# Side-chain swaps in a minibinder for an organic solvent tolerance-like domain

The target is an organic solvent tolerance-like N-terminal domain-containing protein.

Target sequence: MIKAGTRYITPSGAELVVTKGGDGVLTDGEVPLQEKDSSNGFDGTATSADAMTINLGRRYQSDEEGVTVLVTKAGQCDLRYNGAPMEVQQPRKLPSSD

Starting binder sequence: SNYTEEDLSGLLNVLKEHVIPFGDKELMRKLERAERAKNSPRELLRAAKDFIRVLERKGVDENNEDMVIMKAISIIIAEYALEKIAQQ

Predicted complex (target, then binder):
Amino acid sequence: MIKAGTRYITPSGAELVVTKGGDGVLTDGEVPLQEKDSSNGFDGTATSADAMTINLGRRYQSDEEGVTVLVTKAGQCDLRYNGAPMEVQQPRKLPSSD
Amino acid sequence: SNYTEEDLSGLLNVLKEHVIPFGDKELMRKLERAERAKNSPRELLRAAKDFIRVLERKGVDENNEDMVIMKAISIIIAEYALEKIAQQ
């Protein structure tokens, strides 16, 4: 289970925060992400060979459940939710009343 | 984790993207203080903590994505500032 507001860290040292949660699992390839506050490290586990840079300030969203994360520190990550790649959302939001 | 100055600039930009449409003048003033304090870790910490206090007084609604993001980012900015103070 993934709760909004929870911070995660990846094997490469990238960081993200959950903005919309779900019942599944976030991974870098097959490696589960760890909650930043309880992480004991990845014991030298390398990021996935399929990793790409996830970018500070971008949101990534899953098709399943619409789980959304915001990247708070960039790094190499093959970011997945329940094994499916997460896709970058467009960064532009129009003001709701303007 | 070791945040960089580039990370701080990105975090401030993301925070601003959420504060502007939110339309709260008090949050905007605290954000502007943080932007002016990028090179002053103690001032940056004070601005970030004030931003968090204002946000919490308004009541963070977990269903409001902008508020969740603003809270998370402001906490990370405060952590950045604490890290830089500890390094001085």

All structures and binding outcomes described here are computed predictions, and none comes from an assay.

## Binder positions around the target's Leu56 and Arg59

Step 1 is Glu65Asp in binder helix 4, where the glutamate grazes the target's Thr19 and Arg59. Given this swap, the model would expect binding about equal to that of the working design (the best so far, here the starting sequence). The binder adopts a different pose, with Asp65 just reaching target Leu56. The shorter acid offers no evident advantage and is not kept.

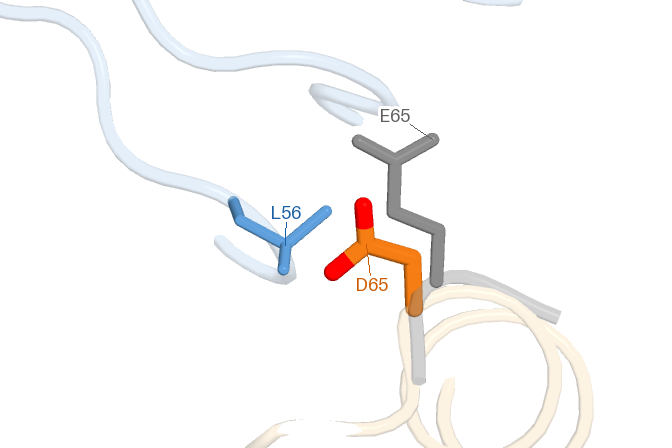
Glu65Asp near target Leu56, with the old binder laid onto the new pose; in close-ups the old side chain is gray, the new one orange and target residues blue. Each close-up shows one of several predicted models, with close polar atoms joined by dashes; the description keeps to bonds found in a majority of the models.

Step 2, Val14His, replaces a helix 1 valine in light contact with the target's Gly57 and Leu70. The variant seems, by prediction, to bind less strongly than the working design. It cannot be placed reliably on the target. A larger, polar ring is probably a poor match for this nonpolar spot, and Val14 stays.

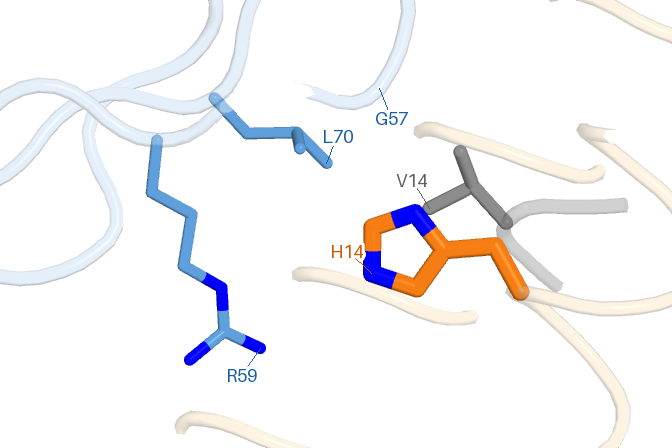
Val14His with target Gly57, Arg59 and Leu70.

Step 3 combines Ala37Tyr + Lys58Arg, in binder helices 2 and 3, where neither original residue has a lasting contact with the target. Predicted engagement persists essentially unchanged. The new side chains make no regular contact either, which likely explains the indifference. Neither swap is retained.

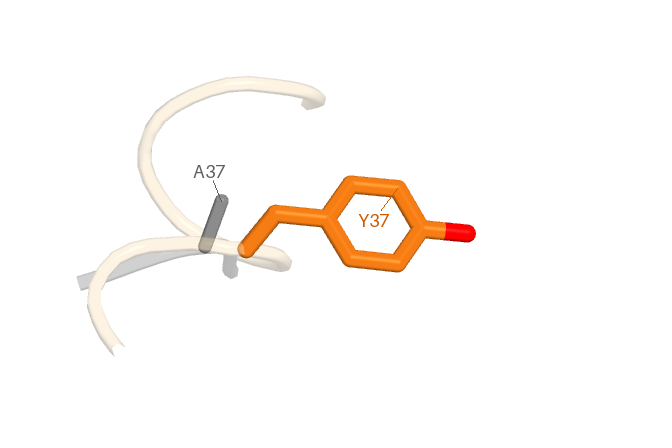
Ala37Tyr, with no target residue close enough to be drawn.

Step 4 is Gly10Ala, at a helix 1 glycine that only brushes the target's Leu56. The prediction classes this mutant as affinity-enhancing. Ala10 now rests against Leu56, as does binder Asp7, although hydrogen bonds from binder Ser1 to target Glu15 and from binder His18 to target Arg59 disappear. The added methyl group plausibly fills a gap beside the leucine, and alanine also favors a helix more than glycine does. Ala10 enters the working design.

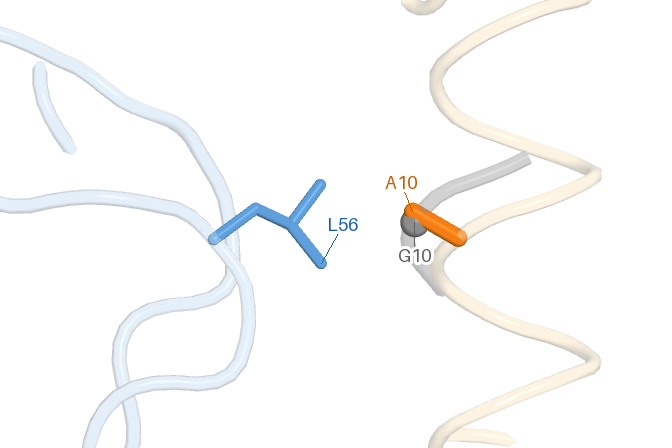
Gly10Ala with target Leu56.

## Helices 1 and 4 on the target's strands and Leu56

Step 5, Ile76Leu, alters a helix 4 residue that lies against the target's Arg7 and Thr72. Relative to the working design, the swap makes the predicted interaction weaker. No dependable binding mode emerges. Leucine matches isoleucine in size and hydrophobicity but branches farther from the backbone, so the site appears sensitive to shape. Ile76 remains.

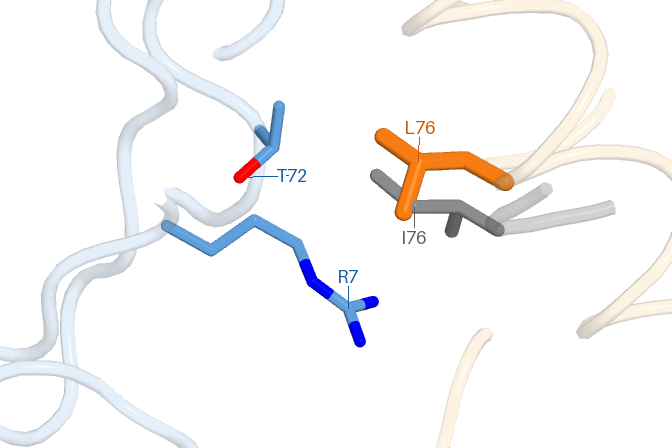
Ile76Leu with target Arg7 and Thr72.

Step 6 makes Ile75Leu + Ile76Val in helix 4. Binder Ile75 skims the target's Arg7, while Ile76 sits on Arg7 and Thr72. With this pair, the model expects diminished binding. The position of the binder becomes uncertain. Valine keeps isoleucine's branching but is a carbon shorter and may leave a gap, though the swap at 75 could also be responsible. Both are dropped.

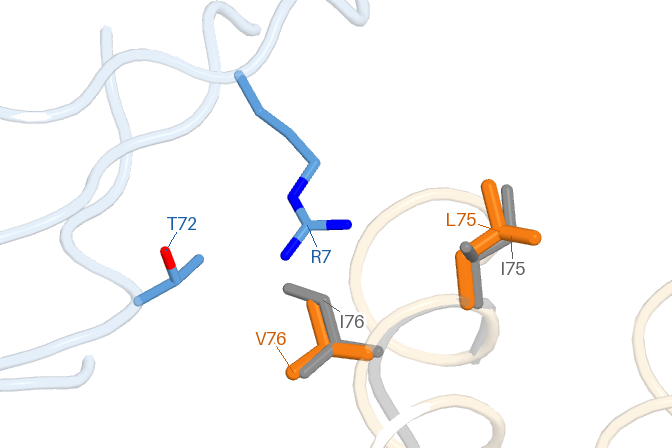
Ile76Val and Ile75Leu with target Arg7 and Thr72, the variant laid onto the earlier design's pose.

Step 7 joins Asp7Gly + Val14Ile in helix 1. Binder Asp7 leans on the target's Leu56, and Val14 lightly meets Leu56, Gly57 and Leu70. The double variant appears to bind less strongly than the working design in the computation, which yields no trustworthy arrangement of the complex. Glycine removes a contacting side chain and may loosen the helix, while isoleucine may crowd position 14. The two effects cannot be separated, and the pair is set aside.

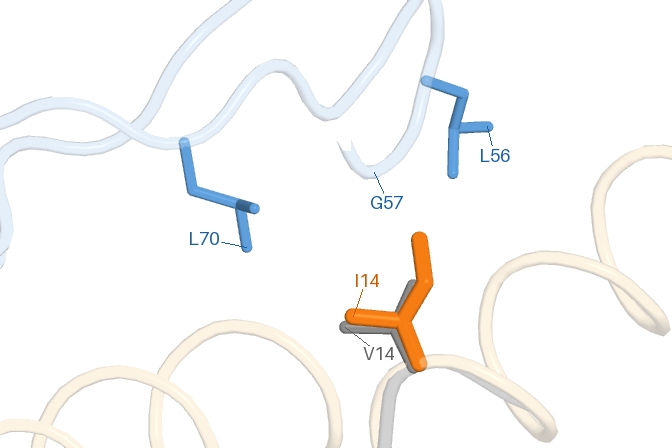
Val14Ile with target Leu56, Gly57 and Leu70, the variant laid onto the earlier design's pose.

Step 8 is Val14Thr + Ala72Gln. Binder Val14 has the same light contacts, and Ala72 in helix 4 is seated on the target's Val17. Modelled engagement wanes, and the variant finds no well-defined placement. Both swaps put polar groups at nonpolar contacts, and glutamine needs much more room than alanine, so either could account for the loss. Neither is adopted.

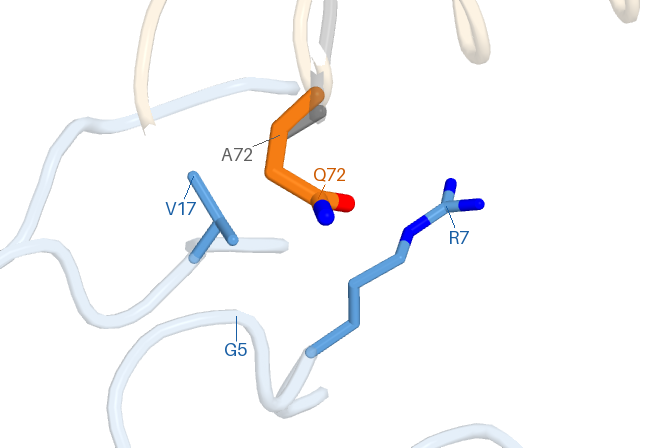
Ala72Gln with target Gly5, Arg7 and Val17.

Step 9, Leu11Lys, changes a helix 1 leucine that presses against the target's Leu56. The mutant falls in the affinity-reducing class by prediction. Its docking is too uncertain to reveal new contacts. Lysine presumably cannot reproduce the fit between the two leucines, and it brings a charge that is costly to bury. Leu11 is retained.

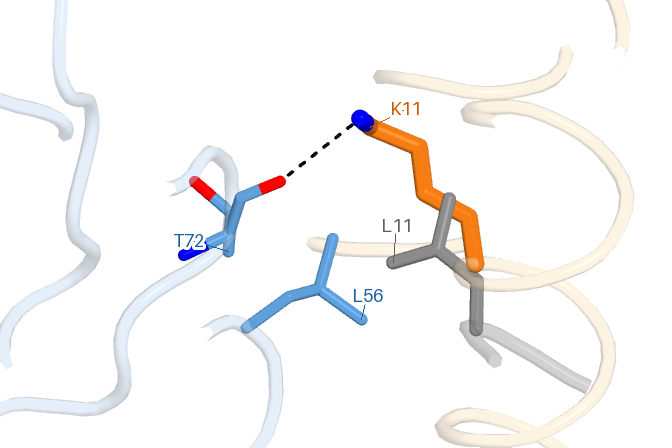
Leu11Lys with target Leu56 and Thr72.

## Binder positions near the target's charged residues

Step 10 is Asp66Gln, at a helix 4 aspartate that forms a salt bridge with the target's Arg92. Compared with the working design, the computed interaction is weaker, and the complex is not predicted with confidence. Glutamine is longer and neutral, so losing the charge pairing is a reasonable explanation. Asp66 stays.

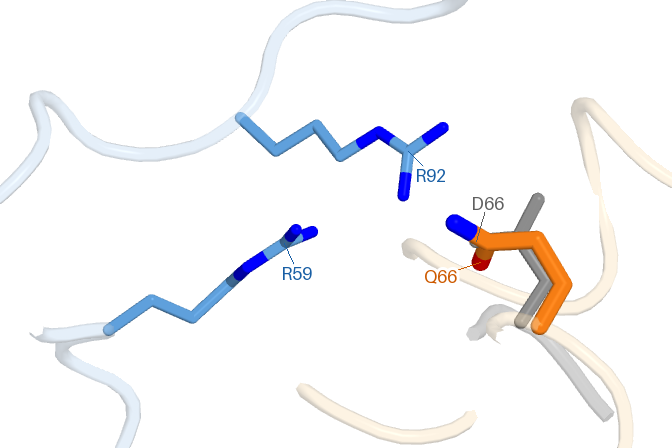
Asp66Gln with target Arg59 and Arg92, the variant laid onto the earlier design's pose.

Step 11, Tyr3Asp, lies in the binder's N-terminal loop. The tyrosine hydrogen-bonds to the target's Glu15 and the backbone of Thr72, and it lies along Lys73. Given Tyr3Asp, the model would expect reduced binding. No reliable pose is found. Aspartate is probably too short to span these partners, and it would bring a negative charge toward Glu15. The swap is discarded.

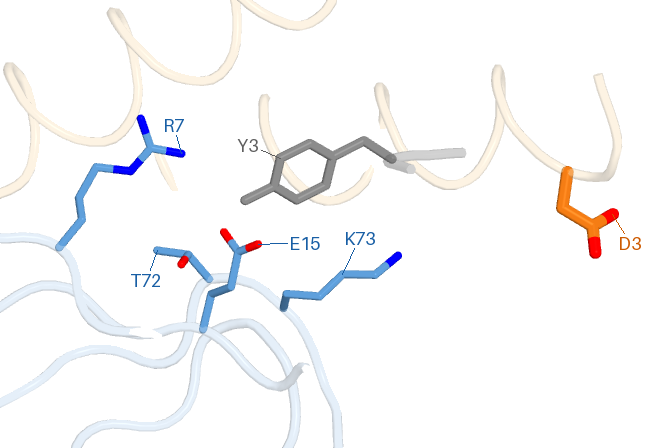
Tyr3Asp with target Arg7, Glu15, Thr72 and Lys73, the variant laid onto the earlier design's pose.

Step 12 is His18Ser, at a helix 1 histidine now in marginal contact with the target's Arg59 and Arg92. This variant is predicted to bind far more strongly than the working design. Ser18 itself only grazes Arg59, and the new contacts appear elsewhere. Binder Val14 settles onto target Leu70, and binder Glu65 gains a hydrogen bond to target Thr19 while giving up a salt bridge with Arg59. Removing the bulky ring may let both helices seat better on the target. Ser18 is carried forward alongside Ala10.

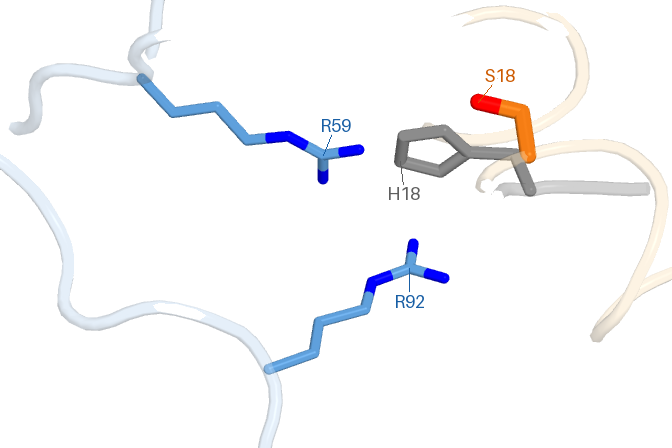
His18Ser with target Arg59 and Arg92.

Step 13 makes Ser18His + Asp66Thr. Binder Ser18 is in slight contact with the target's Arg59, and Asp66 has no persistent partner in the current pose. Computed engagement falls sharply, leaving no credible placement for the binder. Restoring histidine undoes the previous swap and probably explains much of the decline, although a contribution from Thr66 cannot be excluded. The working design is unchanged.

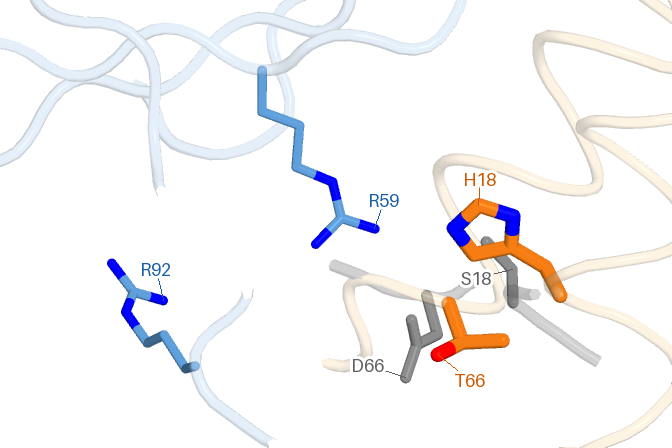
Ser18His and Asp66Thr with target Arg59 and Arg92.

## The Leu56 patch, helix 4 and the binder's N-terminal loop

Step 14, Leu11Val, returns to the helix 1 leucine that bears on the target's Leu56. The prediction classifies the mutant as strongly affinity-reducing, and the bound geometry is unresolved. Valine is nonpolar but shorter, and less suited to a helix. Taken with the lysine result, this suggests that the position needs leucine's reach and shape as well as its hydrophobicity. Leu11 stays.

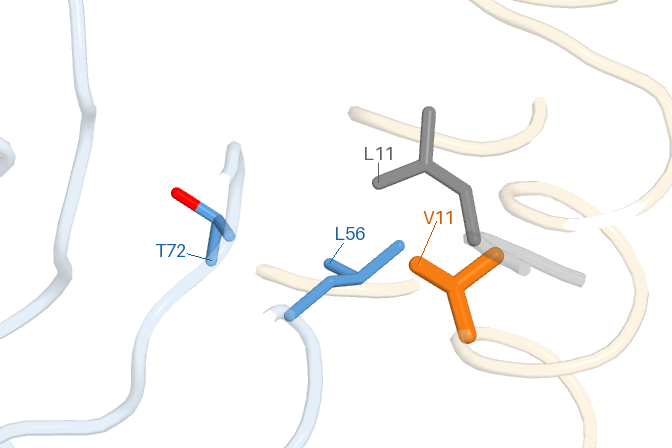
Leu11Val with target Leu56 and Thr72.

Step 15 combines Ala37Tyr + Ile76Thr. Binder Ala37 makes no regular contact, whereas Ile76 rests on the target's Arg7 and Thr72. Relative to the working design, the pair makes the modelled interaction much weaker. Tyr37 still has no partner, and Thr76 hydrogen-bonds to Arg7 in place of the isoleucine's packing. Binder Glu79 gains a salt bridge with target Lys36, but binder Tyr3 loses its bond to the Thr72 backbone and binder Val68 comes off target Ala4.

Since Tyr37 was tolerated in step 3, Thr76 is the likelier cause, though it is not tested alone. The new polar contacts apparently do not repay the lost nonpolar fit, and both swaps are left behind.

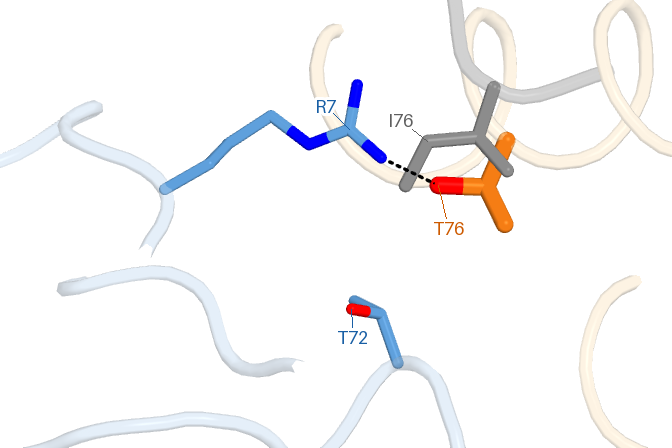
Ile76Thr with target Arg7 and Thr72.

Step 16 is Tyr3Arg + Arg57Lys. Binder Tyr3 bonds to the target's Glu15 and Thr72 backbone and lies against Lys73, while binder Arg57 in helix 3 has no stable contact. For this pair, the model expects improved binding. Arg3 forms a salt bridge with Glu15 and preserves the backbone bond and the packing on Lys73, despite approaching the like charges of target Arg7 and Lys73. Lys57 remains without a partner.

Arginine has the length that aspartate lacked and a charge complementary to Glu15. That makes it the more plausible source of the gain, although no variant separates the two swaps. Both join the working design.

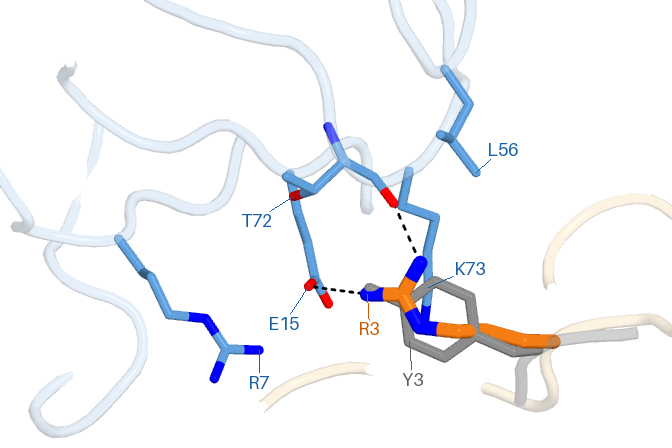
Tyr3Arg with target Arg7, Glu15, Leu56, Thr72 and Lys73.

Step 17 pairs Ser1Glu + Asp66Trp. Binder Ser1, at the tip of the N-terminal loop, brushes the target's Lys73, and Asp66 is again salt-bridged to target Arg92. According to the model, the variant binds far less strongly than the working design. Glu1 makes a backbone hydrogen bond to Lys73, but Trp66 finds no steady partner. Also lost are the contacts of binder Arg3 with the target's Thr72 backbone, Val14 with Leu70, and Glu65 with Thr19 through its hydrogen bond. Trading the salt bridge for a bulky ring may shift the whole binder, though Glu1 could share the blame. Neither swap is kept.

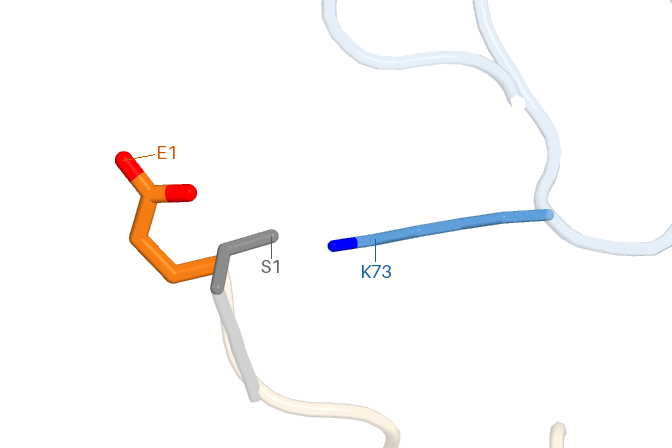
Ser1Glu with target Lys73.

Step 18 is Val14Leu + Glu65Val. Binder Val14 is nestled against the target's Leu70, and Glu65 both lies on and hydrogen-bonds to target Thr19. Predicted engagement drops steeply, and the binder has no convincing position on the target. Leucine may overfill the space at 14, and valine at 65 cannot make the side-chain hydrogen bond. Their separate contributions are unknown, and both are rejected.

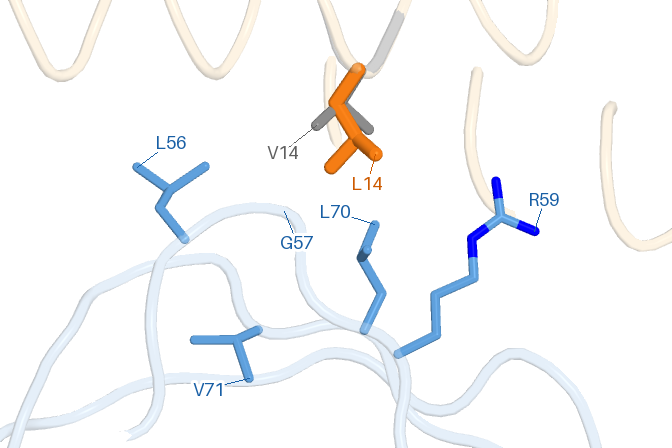
Val14Leu with target Leu56, Gly57, Arg59, Leu70 and Val71, the variant laid onto the earlier design's pose.

Step 19, Ala10Val, enlarges the helix 1 residue that rests on the target's Leu56. The mutant is classed as roughly affinity-neutral in the prediction. Val10 keeps the same contact, suggesting that a methyl group already supplies what glycine lacked and that a little more bulk is merely tolerated. Ala10 is retained.

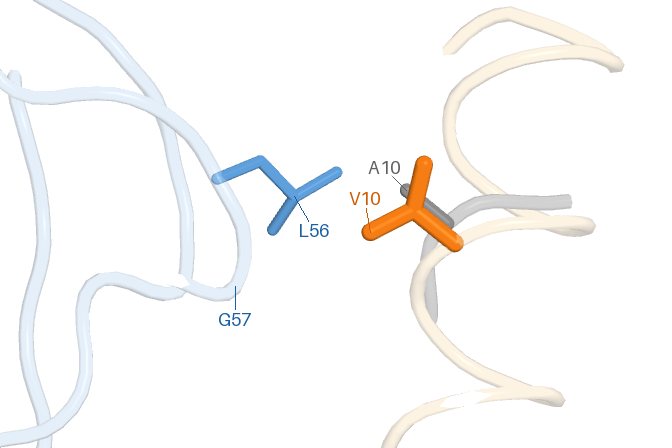
Ala10Val with target Leu56 and Gly57.

## The interface as a whole

The best design overall is the one from step 16, carrying Tyr3Arg + Gly10Ala + His18Ser + Arg57Lys. Its interface is modelled with confidence, and it is predicted to bind far better than the starting design.

Final binder sequence: SNRTEEDLSALLNVLKESVIPFGDKELMRKLERAERAKNSPRELLRAAKDFIRVLEKKGVDENNEDMVIMKAISIIIAEYALEKIAQQ

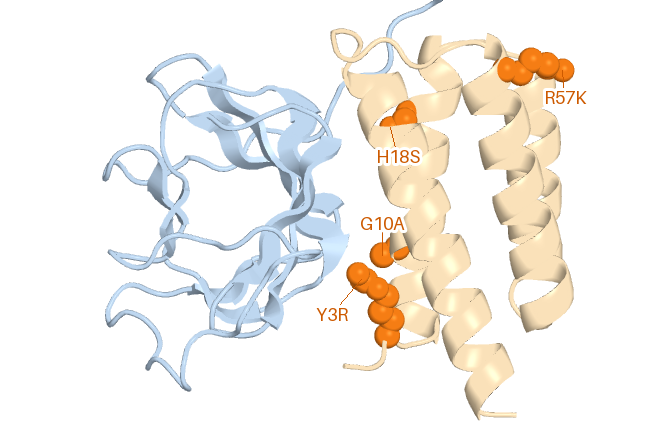
The whole final complex, with the target pale blue, the binder pale orange and the side chains that differ from the start shown as orange spheres.

The predictions favor a closely fitted, largely nonpolar interface built from two binder helices. In helix 1, Asp7, Ala10 and Leu11 gather around the target's Leu56, and Val14 meets its Leu70. Position 10 does well with alanine or valine, whereas position 11 prefers leucine to both valine and lysine. Every variant that replaces Val14 fares worse, although only histidine is tested alone. At position 18, a small serine is strongly favored over histidine.

In helix 4, binder Val68 covers target Ala4, Ile69 covers Thr19 and Leu70, Ala72 covers Val17, Ile73 covers Leu70, and Ile76 covers Arg7 and Thr72. These positions appear to call for nonpolar side chains of the existing sizes, though Val68, Ile69 and Ile73 are never varied. At position 76, even leucine lowers predicted binding.

Around this core, the predictions favor a long hydrogen-bond donor at binder position 3, with arginine facing the target's Glu15 in the best design. They also retain the binder's acids, with Glu65 at target Thr19, Asp66 at Arg92 and the unvaried Glu79 at Arg7. They argue against a short acid at position 3, removal of the charge at 66, and polar or differently shaped side chains in the tight nonpolar contacts, even when the swap brings a new hydrogen bond.